The target is the bacterial group 1 truncated hemoglobin GlbN: MVALIALGSHTAFAQGKTEEKQASLYERLGGLAPISVVVSDFIDALVPDAVLNANPAIDAARKRVPAPYLKYHVTALVCQATGGPCQYHGRTMKEAHAHLNITEREWDRMVTIFKEILAKHNVPVKETEELLAIVGSTKADIVVAKSGK

The starting antibody Fv, with VH and VL each numbered sequentially, is: VH: EVQLQESGPSLVKPSQTLSLTCSVTGDSVTSDKWSWIRKFPGNKLEYMGYISKLGWTIYHPSLKSRISITRDTSKNQYYLQLNSVTTEDTATYYCASGFGDVWGAGTTVTVSS VL: DIVLTQSPATLSVTPGDSVSLSCRASQSVVNNLHWYQQKSHESPRLLIKYANKLESGIPSRFSGSGSGTDFTLSINSVETEDFGMYFCQQREYLPITFGGGTKLEIK

Co-folded model of the target and the binder:
Amino acid sequence: MVALIALGSHTAFAQGKTEEKQASLYERLGGLAPISVVVSDFIDALVPDAVLNANPAIDAARKRVPAPYLKYHVTALVCQATGGPCQYHGRTMKEAHAHLNITEREWDRMVTIFKEILAKHNVPVKETEELLAIVGSTKADIVVAKSGK
Amino acid sequence: EVQLQESGPSLVKPSQTLSLTCSVTGDSVTSDKWSWIRKFPGNKLEYMGYISKLGWTIYHPSLKSRISITRDTSKNQYYLQLNSVTTEDTATYYCASGFGDVWGAGTTVTVSS
Amino acid sequence: DIVLTQSPATLSVTPGDSVSLSCRASQSVVNNLHWYQQKSHESPRLLIKYANKLESGIPSRFSGSGSGTDFTLSINSVETEDFGMYFCQQREYLPITFGGGTKLEIK
Repeated sequence: MVALIALGSHTAFAQGKTEEKQASLYERLGGLAPISVVVSDFIDALVPDAVLNANPAIDAARKRVPAPYLKYHVTALVCQATGGPCQYHGRTMKEAHAHLNITEREWDRMVTIFKEILAKHNVPVKETEELLAIVGSTKADIVVAKSGK
Repeated sequence: EVQLQESGPSLVKPSQTLSLTCSVTGDSVTSDKWSWIRKFPGNKLEYMGYISKLGWTIYHPSLKSRISITRDTSKNQYYLQLNSVTTEDTATYYCASGFGDVWGAGTTVTVSS
Repeated sequence: DIVLTQSPATLSVTPGDSVSLSCRASQSVVNNLHWYQQKSHESPRLLIKYANKLESGIPSRFSGSGSGTDFTLSINSVETEDFGMYFCQQREYLPITFGGGTKLEIK
């Protein structure tokens, strides 16, 4: 289940105390309602994806984790990671993905779906790049080091 | 001063893969975004995609199943690969810094049998 | 996709004339609209970034204006070296798109 984006460890630095006048990524994305729609579409594309579900551990997880539960937690995570008021109370990225045997192939597939969903929702170039940087920061915790091919 | 130069074949047969190289001088390939843009006969420009500073790629939706943009930091080059070409892929191909700040000279690629 | 409509398709002028080229976006791109010149057998050359910011080395007879959906490139007192194609580009939304171009030619 490749569902959890961004880490608390990176967002700890949002203490940027910096009294910047610029809007947060959360605000620039339009707040919780638009974020929840984007996350809902992302999960709806992710869950039935044949490339991801060819991984047996991911496929089995689809039966254990209801889509609405996943949407709730991923929305909370994205809200928090973008500087919003939400608090993510789920497992760490490492803990949540430890049993899924996620390889570079599944990771790249998830990222491709995410890019498609962002484009569908007309997320501007700058915000798209910022979201991808946040997603990229989670890779080391999610992808297992499988043999050199 | 950034300079870019495309290299690769000028003729490719249908169904084959088009492979182009952009050699970058005056800047590191990891310090900016790097684009591929093509110009069709009839003066239509199409932005094909880019590779970001962090290595993320963004592709035009019409090409996403066929396009790959990669880079090699040791050679200071980045590459275009376009699979399964047809005659509709005949164009002048440009590499460019950013989203089109500085352009290479361009290379004309003809797809024909 | 954001469509950029350039008009006129062709503009015939005499050196010394002042001209304006139009670019209209199908939705707002704020100020993230850029202008290029391409002469025969040359690569495109960036003239103006962010609607109105003249690039280094570009003659001051070039200027840009507009925001949102309507943008204008102006050339004050056209010179013989200015003839060629002019394109607008938006960089606000993916996919990044270009206009169809305006050909500036000698009358």

Every structure and outcome here comes from computing and comparing models of the complex, and none has been measured.

What happens with isoleucine in place of VL Leu94, a CDR-L3 residue that rests against the target's Val125 and Thr128? Predicted affinity is about the same, so the starting design remains the template, the design on which new variants are built. Isoleucine touches the same residues, and elsewhere VH Thr57 gains a hydrogen bond to the target's Lys115. This patch seems to accept either branching pattern in a hydrophobic side chain of this size.

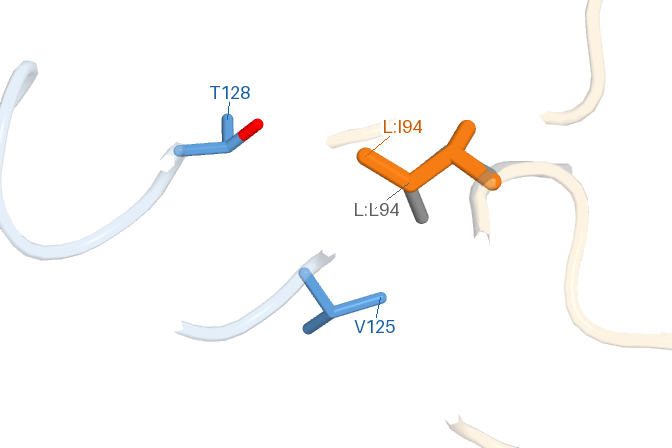
Isoleucine in place of VL Leu94 beside the target's Val125 and Thr128, with the old side chain gray, the new one orange and target residues blue. Each close-up shows one of several predicted models, with close polar atoms joined by dashes; the text follows the consensus of the predictions, so the two can differ.

What about arginine in place of VH Lys33, which forms a salt bridge from CDR-H1 to the target's Glu129? Predicted affinity is higher, and this variant becomes the template. Arginine keeps the bridge to that helical glutamate. Its flat guanidinium group spreads the positive charge and offers more hydrogen bond donors, which may suit the carboxylate better than lysine's amine does.

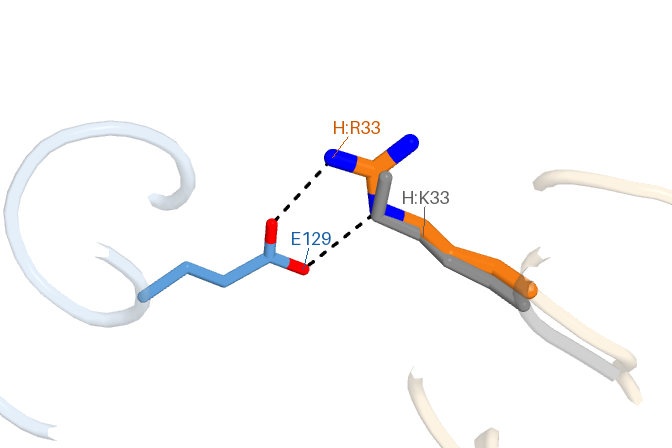
Arginine in place of VH Lys33, beside the target's Glu129.

VH Arg33 now pairs with the target's Glu129, while VL Arg91 in CDR-L3 only grazes the target's Val125. How does a variant fare with lysine in place of VH Arg33 and methionine in place of VL Arg91? Its predicted affinity is far lower, and the template stands. Lysine lies against Glu129 and still forms the salt bridge, and methionine hardly reaches Val125. Undoing the previous gain probably contributes, but the contacts do not explain so large a drop, and methionine's share is unknown.

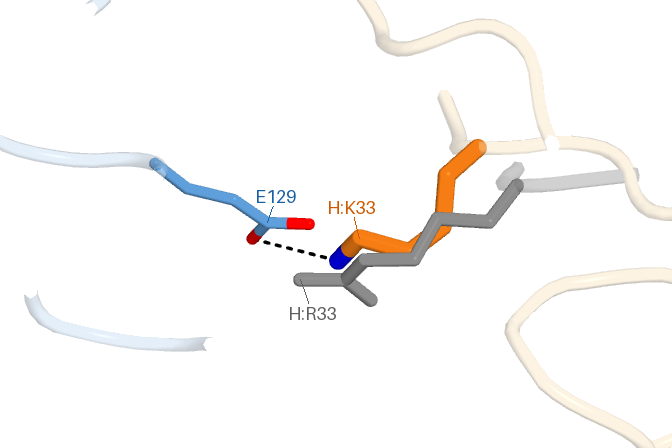
Lysine in place of VH Arg33, beside the target's Glu129.

VH Tyr50 leans on the target's Glu129 and hydrogen bonds to it, VH Phe99 sits against the target's Val125, and VL Tyr93 covers the target's loop residues Asn122 and Pro124. What follows from histidine in place of VH Tyr50, leucine in place of VH Phe99 and histidine in place of VL Tyr93? Together they give lower predicted affinity and are not kept. VH His50 retains only the hydrogen bond, VH Leu99 scarcely meets Val125, and VL His93 trades its packing for a hydrogen bond to the backbone of Asn122. All three side chains are smaller, so lost surface contact is a plausible cause, though no single mutation can be blamed.

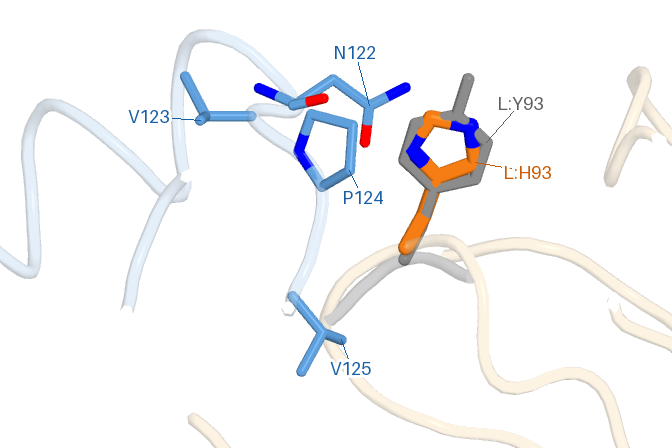
Histidine in place of VL Tyr93, with the target's Asn122, Val123, Pro124 and Val125.

What is the effect of glutamine in place of VL Glu55, a CDR-L2 residue with no lasting target contact? Predicted affinity is essentially unchanged, and the template stays. Glutamine makes no regular contact either, so the charge is probably too distant to matter.

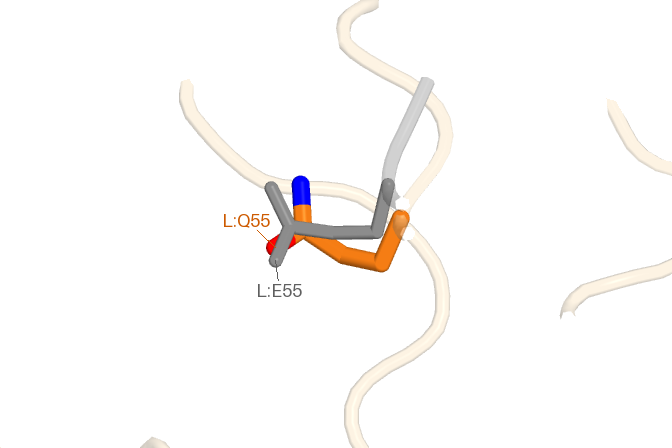
Glutamine in place of VL Glu55, with no target residue near enough to draw.

VH Trp56 in CDR-H2 lies across the target's Val111, Leu132 and Gly136. What if phenylalanine in place of VH Trp56 joins glutamine in place of the outlying VL Glu55? The pair has higher predicted affinity, and both mutations enter the template. Phenylalanine keeps Leu132, gives up Val111 and Gly136, and settles against the target's Glu129. Because the glutamine changed little alone, phenylalanine probably accounts for the gain, perhaps because its smaller ring fits more closely along the helix.

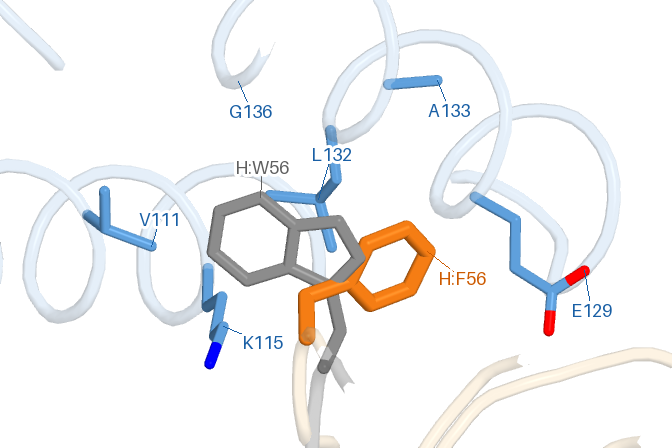
Phenylalanine in place of VH Trp56, among target residues including Val111, Glu129, Leu132 and Gly136.

VH Phe56 touches the target's Glu129 and Leu132, VH Phe99 its Val125, and VL Tyr93 its Asn122 and Pro124. How does the design respond to tyrosine in place of VH Phe56, threonine in place of VH Phe99 and aspartate in place of VL Tyr93? Predicted affinity is much lower, so the template is retained. The modelled complex is too uncertain for new contacts to be read. Swapping two aromatic rings for short polar groups may strip away hydrophobic packing, but the added hydroxyl at VH 56 could also play a part.

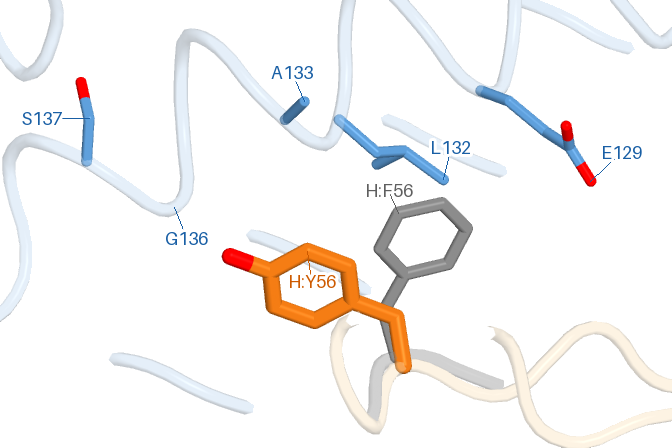
Tyrosine in place of VH Phe56, laid onto the template's pose near the target's Glu129, Leu132, Ala133, Gly136 and Ser137.

What comes of threonine in place of VH Tyr50, a hydrogen bond partner of the target's Glu129, with valine in place of VL Leu94, which meets the target's Val125 and Thr128? This variant is far lower in predicted affinity and is set aside. It cannot be placed reliably on the target, so any explanation is tentative. Threonine may be too short to reach Glu129, and valine may cover less than leucine.

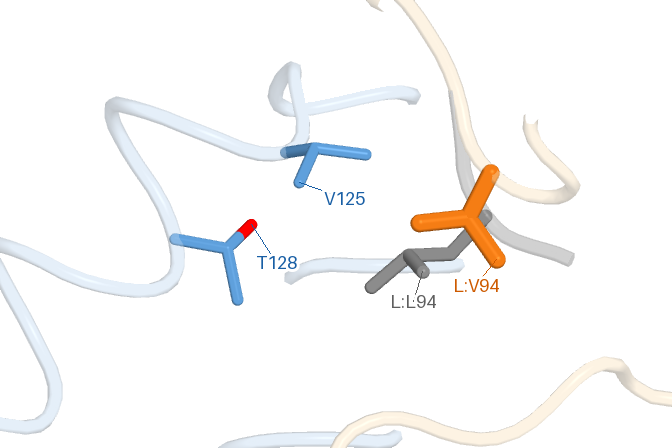
Valine in place of VL Leu94, with the target's Val125 and Thr128.

VH Asp32 has no consistent target contact, VL Glu92 makes a backbone-to-backbone hydrogen bond with the target's Val125, and VL Leu94 rests on that valine and the target's Thr128. What happens with glycine in place of VH Asp32, glutamine in place of VL Glu92 and tyrosine in place of VL Leu94? Predicted affinity comes out higher, and all three are carried into the template. Glycine stays clear of the target, glutamine preserves the backbone bond, and tyrosine contacts the same residues as leucine. The larger ring may cover them more fully, and removing two negative charges may ease the approach to Glu129, but these effects cannot be separated here.

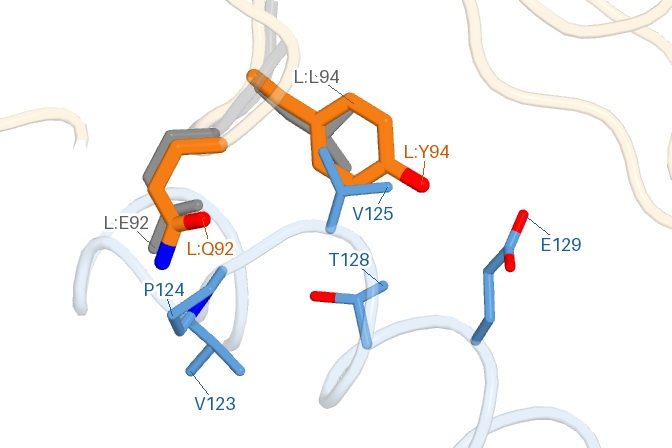
Tyrosine in place of VL Leu94 and glutamine in place of VL Glu92, with the target's Val123, Pro124, Val125, Thr128 and Glu129.

What about glutamate in place of VH Ser28 and glutamate in place of VH Lys53, where neither original residue regularly meets the target? There is little change in predicted affinity, and neither mutation is kept. The glutamates also find no steady partner, which suggests that negative charge is tolerated away from the contact surface.

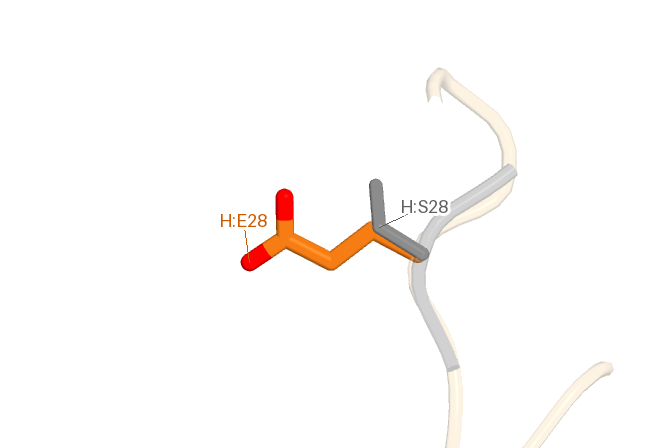
Glutamate in place of VH Ser28, with no target residue close enough to show.

VH Leu54 touches the target's Ala133, and VL Tyr94 its Val125 and Thr128. How do tyrosine in place of VH Leu54 and histidine in place of VL Tyr94 compare with the template? They leave predicted affinity lower and are dropped. VH Tyr54 still meets Ala133, while VL His94 holds Val125 but loses Thr128. That lost contact is a possible cause, although the bulkier ring at VH 54 may contribute too.

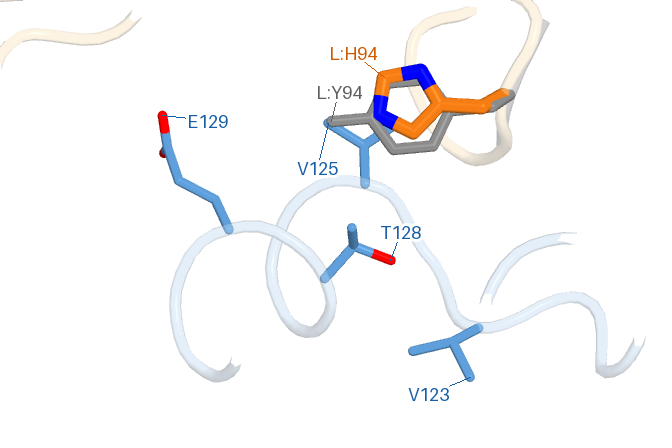
Histidine in place of VL Tyr94, with the target's Val123, Val125, Thr128 and Glu129.

What results from glycine in place of VL Val30, a CDR-L1 residue without a stable target contact? Predicted affinity holds about level, and the template is unchanged. Glycine does not engage the target either, so the valine side chain appears to add little to the interface.

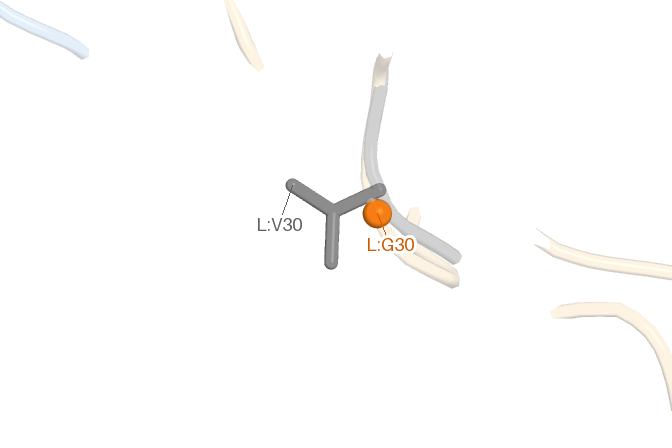
Glycine in place of VL Val30, with no target residue within drawing range.

What if glutamate in place of VH Ser28 is combined with glycine in place of VL Val30, both at positions off the contact surface? The combination roughly matches the template in predicted affinity and is not adopted. Neither new residue forms a lasting contact, consistent with their earlier showings.

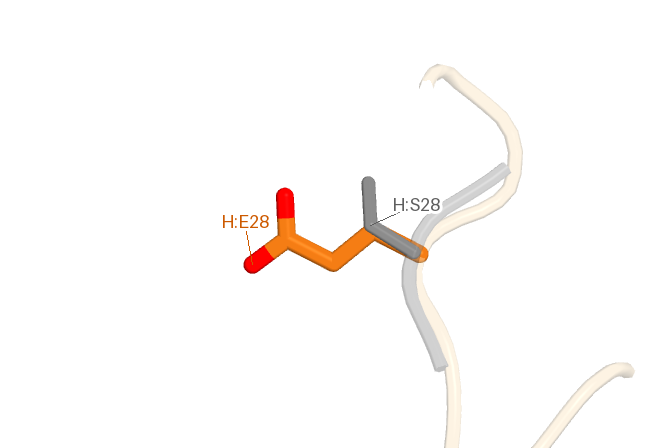
Glutamate in place of VH Ser28, with no target residue near enough to appear.

VL Arg91 just brushes the target's Val125, and VL Tyr93 now rests on the target's Pro124. What follows from valine in place of VL Arg91 and tryptophan in place of VL Tyr93? Predicted affinity is much the same, so the template stays. Valine likewise only skims Val125, and tryptophan lies on Pro124. Another large aromatic ring seems able to cover the proline, and arginine at VL 91 looks dispensable in this setting, though opposing effects could cancel.

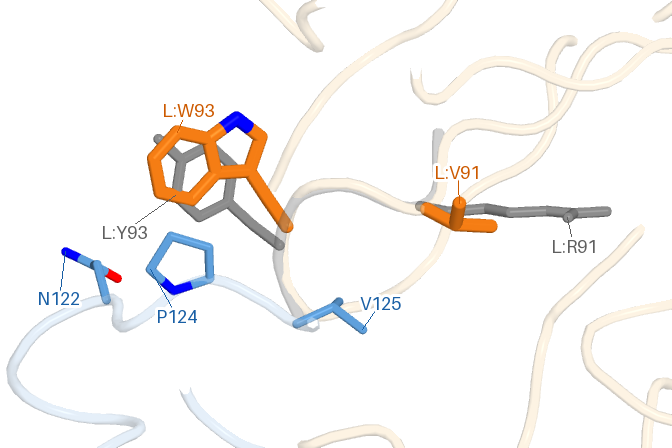
Tryptophan in place of VL Tyr93 and valine in place of VL Arg91, with the target's Asn122, Pro124 and Val125.

The best design overall carries Gly32, Arg33 and Phe56 in VH and Gln55, Gln92 and Tyr94 in VL. Its predicted affinity is far higher than that of the starting design, and its interface is modelled with confidence.

Its sequence is: VH: EVQLQESGPSLVKPSQTLSLTCSVTGDSVTSGRWSWIRKFPGNKLEYMGYISKLGFTIYHPSLKSRISITRDTSKNQYYLQLNSVTTEDTATYYCASGFGDVWGAGTTVTVSS VL: DIVLTQSPATLSVTPGDSVSLSCRASQSVVNNLHWYQQKSHESPRLLIKYANKLQSGIPSRFSGSGSGTDFTLSINSVETEDFGMYFCQQRQYYPITFGGGTKLEIK

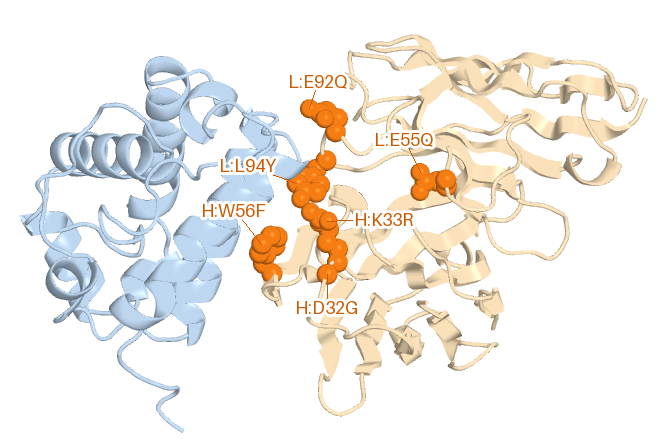
The whole final complex, with the target pale blue, the binder pale orange and the side chains that differ from the start as orange spheres.

The predictions favor a binder that surrounds the target's Glu129, with arginine at VH 33 for the salt bridge, tyrosine at VH 50 for a hydrogen bond, and phenylalanine at VH 56 against both that glutamate and the target's Leu132. They also favor large aromatic side chains over the neighboring patch: VH Phe99 on the target's Val125, VL Tyr94 on its Val125 and Thr128, and tyrosine or perhaps tryptophan at VL 93 on its Pro124. VL 92 bonds to Val125 through its backbone, whether it is glutamate or glutamine. In supporting roles, VH Leu54 meets the target's Ala133, the VH Thr57 backbone and VH Ile58 meet its Lys115, and VH Lys64 forms a salt bridge with its Glu116.

The predictions argue against returning to lysine at VH 33 and against shrinking the aromatic side chains at VH 50, VH 99, VL 93 and VL 94, though the evidence on those rings comes from combined mutations. Changes confined to positions outside the contact surface are expected to do little for affinity.